# Editing an antibody Fv against a Micromonospora RICIN domain-containing protein

The target is a RICIN domain-containing protein from Micromonospora, possibly a single domain of it: MGSEKPDGVRPTADVPPDAGAPHSPEPDLSTGTVSPAPPKPGDRIVGVASNRCLDIKDLGAPGSPRLLIRDCLASRDRNQLWTLGSDQSIRLAGRCMDVANASSDDGAVVQLTDCNGTPAQKFRLNEERQLVNVSSGKCLDVVDGRTENGAPVQQWTCDDTTDNQKWVLR

The starting Fv, numbered sequentially along each chain: VH: EVQLVESGGGLVQPGGSLRLSCAASGFTISSLPMHWVRQAPGKGLEWVAYIFAGTGSTYYADSVKGRFTISADTSKNTAYLQMNSLRAEDTAVYYCARGLRIRGRIYRILAYWGQGTLVTVSS VL: DIQMTQSPSSLSASVGDRVTITCRASQSIRKELAWYQQKPGKAPKLLIYSASRLQSGVPSRFSGSRSGTDFTLTISSLQPEDFATYYCQQYYSLDVYTFGQGTKVEIK

Modelled complex:
Amino acid sequence: MGSEKPDGVRPTADVPPDAGAPHSPEPDLSTGTVSPAPPKPGDRIVGVASNRCLDIKDLGAPGSPRLLIRDCLASRDRNQLWTLGSDQSIRLAGRCMDVANASSDDGAVVQLTDCNGTPAQKFRLNEERQLVNVSSGKCLDVVDGRTENGAPVQQWTCDDTTDNQKWVLR
Amino acid sequence: EVQLVESGGGLVQPGGSLRLSCAASGFTISSLPMHWVRQAPGKGLEWVAYIFAGTGSTYYADSVKGRFTISADTSKNTAYLQMNSLRAEDTAVYYCARGLRIRGRIYRILAYWGQGTLVTVSS
Amino acid sequence: DIQMTQSPSSLSASVGDRVTITCRASQSIRKELAWYQQKPGKAPKLLIYSASRLQSGVPSRFSGSRSGTDFTLTISSLQPEDFATYYCQQYYSLDVYTFGQGTKVEIK
């Protein structure tokens, strides 16, 4: 593997953590009033096969744009900084990763759309490093094992042996 | 058909330098990672270096960090291993290897290997 | 760093014997382990990946299994062409690809 955290990309691999992060928690008290957790910085979701990041070509485009992979950006551009919510949602710019039409089919489009709380917008990162859609039980997959910029992302039957269904957070 | 052909091995004195080449055919080297693996005489296999030319990502075994540089020239479909500050313990057959891509699936296993090229570091 | 400890270092066997080689990872690597066969003067040949999946063209007498961090390569009935050195390799790590030290299978 040569694995784990290497972006190995042209910009220095990791964007530094946001130095202006919300206040450090005063001790999290299990028995008292709990301060709201500071906003989490987003995570890059990096494909193991491609060393490229989950992205949306035009975040401002109307409709429900498809997910794709693209070179990981060194900047703090929001196009690649996803928030994994405790509700099993995966969010970008206030919208949710979604299996289109709540489809259970192989090849179903994975898109960014308004959050609706349905199982089609719920994903679990398993111990095999696959992102599994709660509605279908199927995996986030880069179409045809493509590795180049712009390769589209789909839902596909899980195969825990192949790298084009494996993702790491960075 | 996927083929990998190493070249550039030879005899070199300690402290010297040598550049190995791995000419690839049957696939585009920017599409999958390439590796170097070495084997000292009578010893086991040791992974040395990794490059994914499409992204520029590289990794090295601790035993060679700072001395070896892996690179690729995509216009020649060739990976390279630049070896500097060579030591006697770098004497080995050097293989290049590639992962497996089949029917839309990718595996980081070393499915394709070249024939190897011998590097001897001796005074 | 993930270490791969392979045993035995060598073994002697006769044609027809069942041969078992083990490999232990120092931490979890899930099922991301490969087995290779190498004959003298030749490049290694991939036999098994994902702990138990046979590479195309590999005879069915070869099999692999996993129990936690312990991995086993089995040759159910050793053939003359199987006398070789066998290596395990983890590829779970994205930046280090560690081999076991090898097991030489010799004719008895």

All structures and binding effects described here come from computation rather than measurement.

## 1. VL Leu94Ile

VL Leu94, in CDR-L3, rests against target Val48 and Val168. With isoleucine there, the variant underperforms in silico against the starting design, which remains the reference. Ile94 reaches only Val48, so branching closer to the backbone probably fits this hydrophobic patch less well.

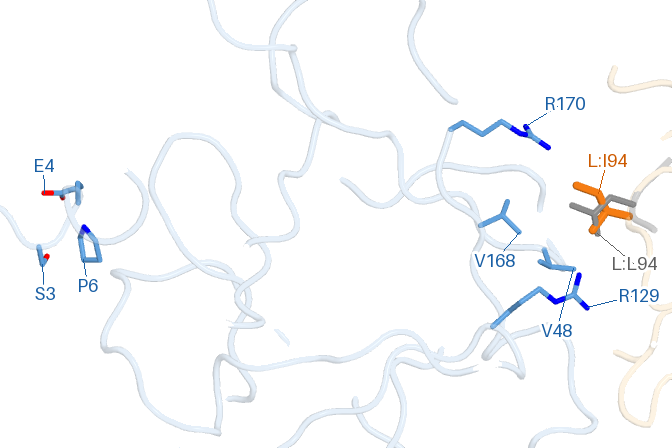
VL Leu94Ile near target Val48 and Val168, with the old side chain gray, the new one orange and target residues blue. Each close-up shows one of several predicted models, with close polar atoms joined by dashes; the discussion ignores those that don't recur across predictions.

## 2. VH Arg101Leu / VL Arg53Ser

VH Arg101 (CDR-H3) hydrogen-bonds to the backbone of target Gly145, while VL Arg53 (CDR-L2) forms a salt bridge with target Asp159 and a hydrogen bond with Thr161. The pair of edits is predicted to diminish binding and is dropped. Leu101 merely leans on Gly145, and Ser53 grazes Thr161. The lost polar bonds are a likely cause, though neither edit is tested alone.

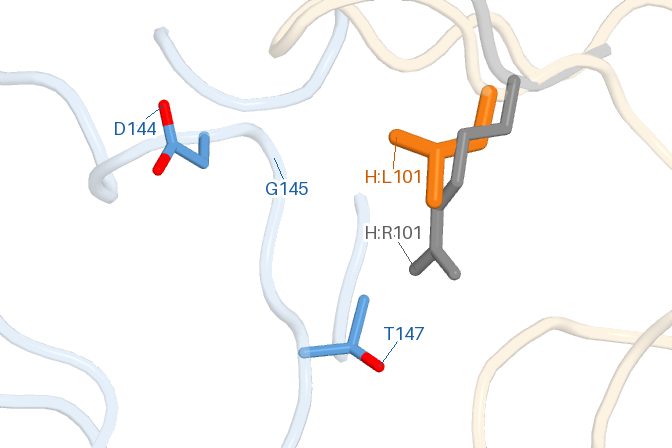
VH Arg101Leu beside target Asp144, Gly145 and Thr147.

## 3. VL Asp95Tyr / VL Tyr97Trp

Neither original CDR-L3 residue has a lasting contact with the target. The modelled interaction gets much weaker, and the reference stands. The variant cannot be placed reliably, so contacts offer no explanation. The larger rings might disturb the loop or its fit against VH.

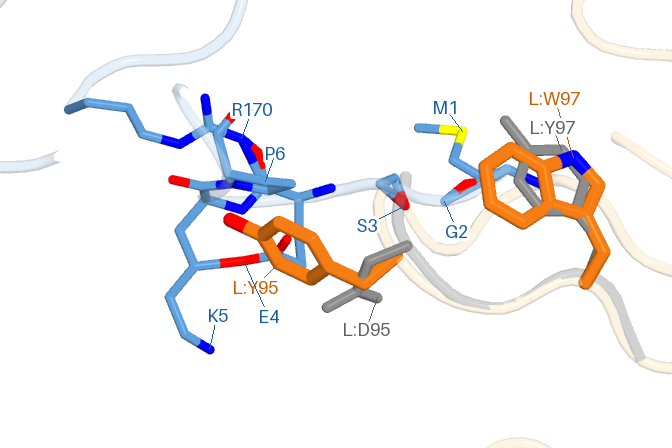
VL Asp95Tyr / VL Tyr97Trp laid onto the reference pose, near target Met1 to Pro6 and Arg170.

## 4. VH Phe52Ile / VH Thr55Asn

In CDR-H2, Phe52 lies against target Ser50 and Asn51, and Thr55 against target Asn51 and Arg52. This variant underperforms in silico and is set aside. Ile52 touches only Asn51, while Asn55 bonds to the Ser50 backbone and still meets Arg52. The pose moves, costing VH Gly54 and VL Arg53 their polar bonds, which may outweigh new contacts from VH Tyr59 and Arg101.

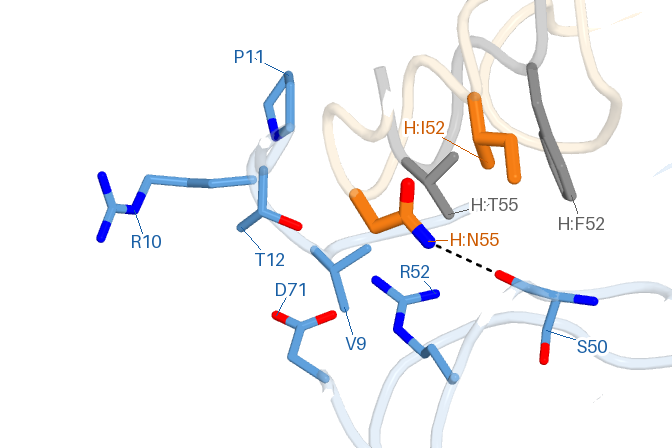
VH Phe52Ile / VH Thr55Asn with target Ser50, Arg52 and Asp71.

## 5. VH Arg108Lys

VH Arg108, in CDR-H3, presses on target Val48 and holds target Asp163 through a salt bridge and a backbone hydrogen bond. Lysine is predicted to diminish binding sharply, so arginine stays. No dependable pose emerges to show why. Positive charge alone appears insufficient, perhaps because the site needs arginine's flat guanidinium group and its spread of hydrogen-bond donors.

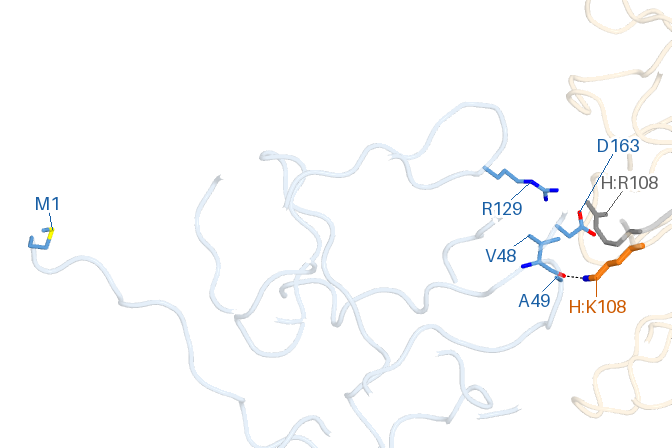
VH Arg108Lys among target Val48, Arg129 and Asp163.

## 6. VH Arg105Glu / VL Tyr91Phe

VH Arg105 (CDR-H3) pairs with target Asp159 and touches Thr162, whereas VL Tyr91 (CDR-L3) has no regular target partner. The variant underperforms by a wide margin in silico and is discarded. Its placement is uncertain. Glutamate could be repelled by this acidic region, but the loss of the tyrosine hydroxyl may also matter.

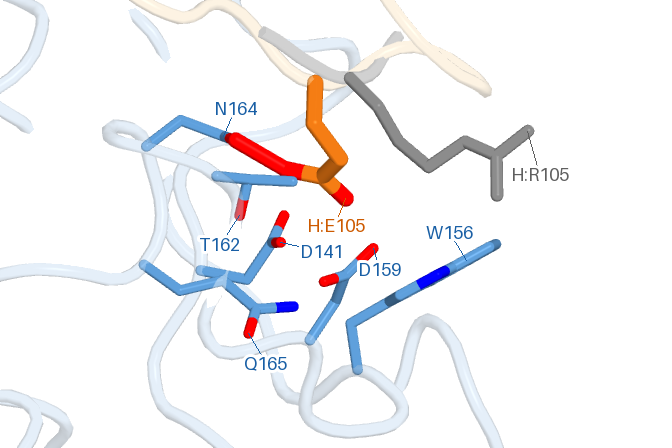
VH Arg105Glu near target Asp141, Asp159 and Thr162.

## 7. VL Tyr92Asp

VL Tyr92, in CDR-L3, lies along target Arg129 and hydrogen-bonds to it through its own backbone. The modelled interaction gets stronger, making this variant the reference. Asp92 keeps the backbone bond and adds a salt bridge to Arg129, the likely source of the gain. The pose also adjusts, and VL Arg30 gives up its salt bridges to target Glu127 and Glu128.

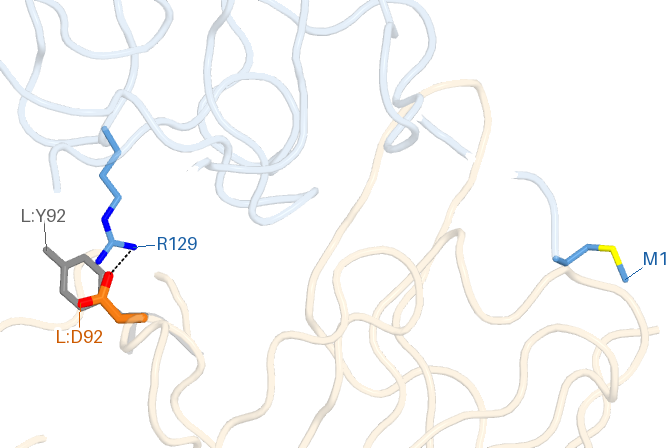
VL Tyr92Asp with target Met1 and Arg129.

## 8. VL Glu32Asp

VL Glu32, in CDR-L1, forms a salt bridge with target Lys166, close to the target's acidic Glu128 and Asp163. Shortening it is predicted to diminish binding, and the reference is retained. Asp32 still pairs with Lys166, so the contacts leave the loss unexplained, although the pose changes, possibly to accommodate the shorter reach.

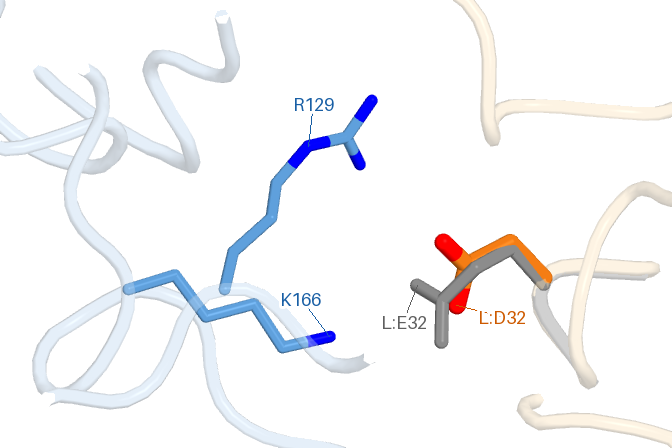
VL Glu32Asp near target Arg129 and Lys166, with the old binder laid onto the new pose.

## 9. VH Pro33Arg

VH Pro33, in CDR-H1, only brushes target Ala49. The arginine variant outperforms the reference in silico and replaces it. Arg33 hydrogen-bonds to the backbone of target Val48, suggesting that a long donor side chain spans a gap that proline leaves open.

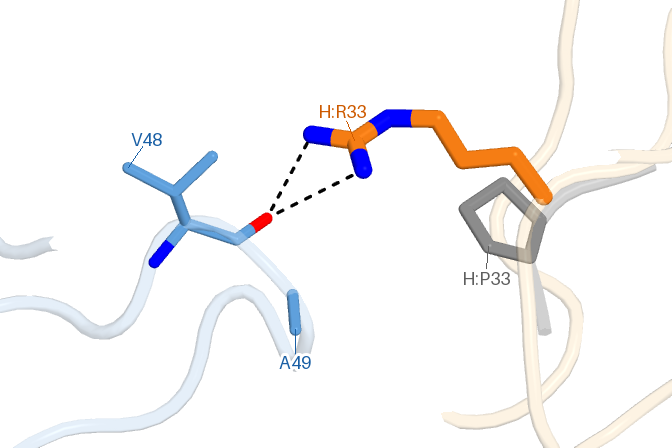
VH Pro33Arg beside target Val48 and Ala49.

## 10. VH Phe52Tyr

In the current reference, VH Phe52 of CDR-H2 sits against target Ser50. Adding a hydroxyl leaves predicted binding about the same, and phenylalanine is kept. Tyr52 contacts target Ser50 and Asn51 and bonds to the Val48 backbone. That bond may only repay the cost of taking the hydroxyl out of water.

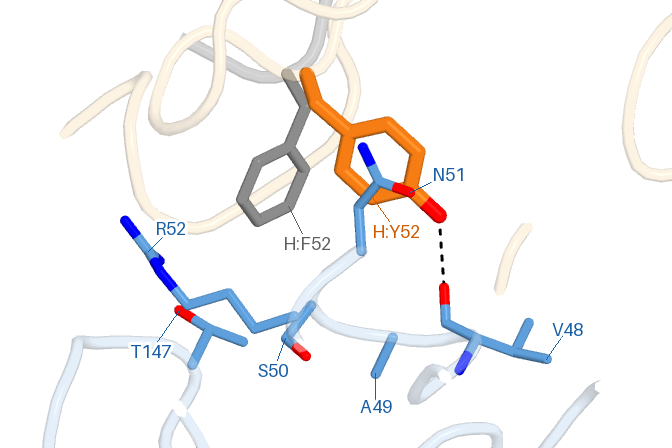
VH Phe52Tyr with target Val48, Ser50 and Asn51.

## 11. VL Arg30Lys / VL Arg53Leu

VL Arg30 (CDR-L1) now bonds to the backbone of target Glu127 and abuts the like-charged Arg129, while VL Arg53 (CDR-L2) scarcely reaches target Thr161. Together the edits are predicted to boost binding, and both enter the reference. Lys30 settles against target Glu127 and Glu128, though still near Arg129, and Leu53 fits against Thr161. Both arginines had already lost their salt bridges, so better packing may come cheaply. Their separate contributions are unknown.

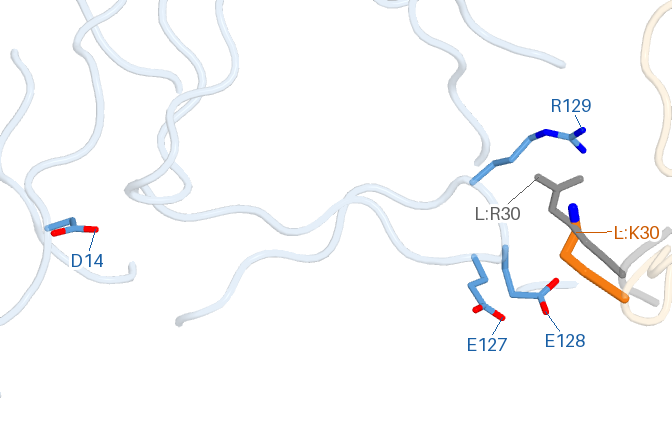
VL Arg30Lys near target Glu127, Glu128 and Arg129.

## 12. VL Glu32Gln / VL Ser50Gly

VL Glu32 (CDR-L1) pairs with target Lys166, and VL Ser50 (CDR-L2) touches target Thr161. With both replaced, the modelled interaction gets weaker, so neither edit is kept. Gln32 only skims target Glu128, Asp160 and Lys166, and Gly50 makes no consistent contact. The missing salt bridge, the missing packing or both could be responsible.

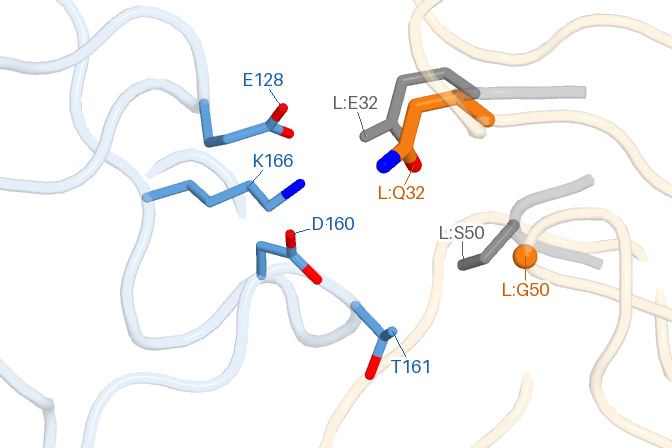
VL Glu32Gln / VL Ser50Gly with target Glu128, Asp160, Thr161 and Lys166.

## 13. VH Tyr107Leu

VH Tyr107, in CDR-H3, covers target Thr161 and Thr162. Leucine performs about equally in silico, leaving the reference unchanged. In a shifted pose, Leu107 meets only Thr161, VL Leu53 loses its contact, and VH Ile106 loses a backbone bond to target Asn164. The ring appears dispensable, though the contacts do not show what offsets these losses.

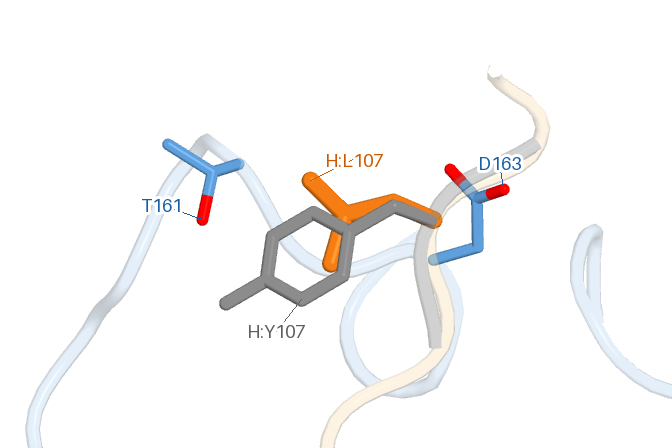
VH Tyr107Leu near target Thr161 and Asp163, with the old binder laid onto the new pose.

## 14. VH Ile106Asn / VL Asp92Gly

VH Ile106 (CDR-H3) nestles against target Ala49 and Gly145 while its backbone bonds to target Thr162, Asp163 and Asn164. VL Asp92 (CDR-L3) pairs with target Arg129. The combination is predicted to diminish binding and goes no further. Both positions keep their backbone bonds, and Asn106 adds a hydrogen bond to Gly145, but Gly92 cannot form a salt bridge. That loss would fit step 7, even though VL Glu32 now pairs with Arg129. A polar group at VH position 106 may also carry a cost.

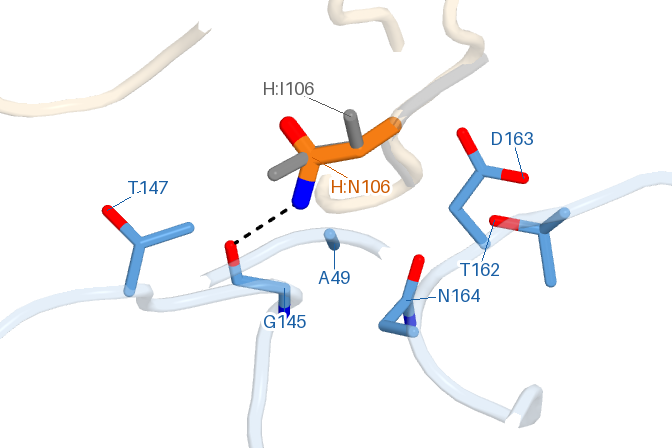
VH Ile106Asn among target Ala49, Gly145 and Thr162 to Asn164.

## 15. VH Arg33Gln

VH Arg33, in CDR-H1, donates a hydrogen bond to the backbone of target Val48. Glutamine underperforms in silico, so the reference keeps arginine. Gln33 hardly reaches Val48 and the bond disappears, supporting the idea that this position needs length as well as a donor.

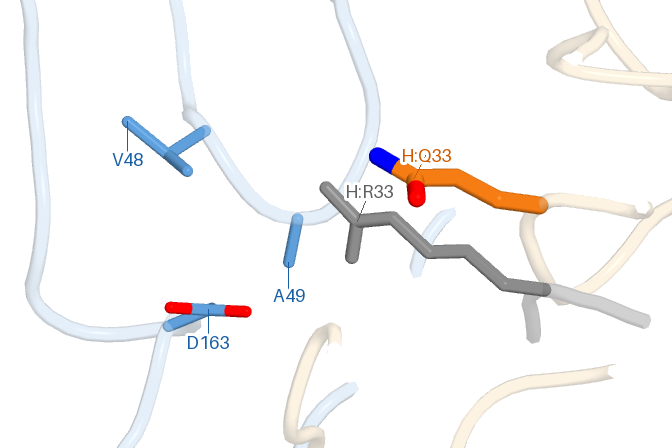
VH Arg33Gln with target Val48, Ala49 and Asp163.

## The final design

The best design carries VH Pro33Arg / VL Arg30Lys / VL Arg53Leu / VL Tyr92Asp. It far outperforms the starting Fv in silico, and its interface is predicted with confidence.

Its sequence: VH: EVQLVESGGGLVQPGGSLRLSCAASGFTISSLRMHWVRQAPGKGLEWVAYIFAGTGSTYYADSVKGRFTISADTSKNTAYLQMNSLRAEDTAVYYCARGLRIRGRIYRILAYWGQGTLVTVSS VL: DIQMTQSPSSLSASVGDRVTITCRASQSIKKELAWYQQKPGKAPKLLIYSASLLQSGVPSRFSGSRSGTDFTLTISSLQPEDFATYYCQQYDSLDVYTFGQGTKVEIK

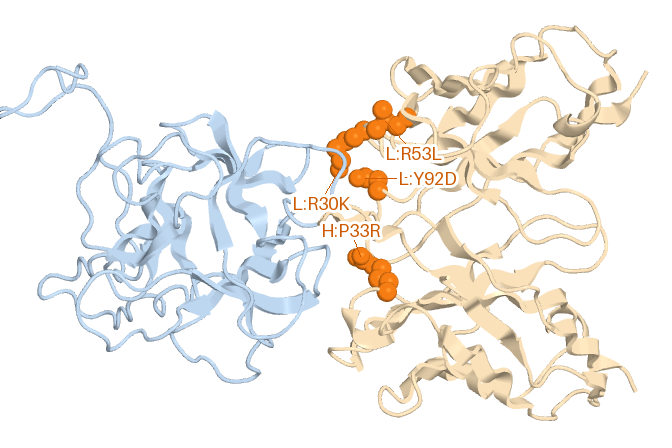
The whole final complex, with the target pale blue, the binder pale orange and side chains that differ from the start as orange spheres.

## What this target wants from a binder

The predictions favor a CDR-H3 whose backbone, at VH Gly104, Ile106 and Arg108, bonds to target Gly145 and the Thr162 to Asn164 loop. The clearest side-chain preference is arginine at VH 108, facing target Asp163. Paired edits also suggest keeping VH Arg101 as a donor, VH Ile106 as a hydrophobic contact and VH Arg105 as a positive charge, which in the final model meets target Asp141.

Around this core, the models favor a long donor at VH 33 for the target Val48 backbone, aspartate at VL 92 for target Arg129, glutamate at VL 32 for target Lys166 and leucine at VL 94. VL Lys30 and Leu53 are favored as a pair. VH 52 accepts phenylalanine or tyrosine, and VH 107 tyrosine or leucine.

The predictions argue against shortening VH Arg33, removing the acids at VL 32 and 92, or enlarging VL 95 and 97 together. Even conservative swaps deserve caution: VH Arg108Lys, VL Glu32Asp and VL Leu94Ile each weaken the modelled interaction.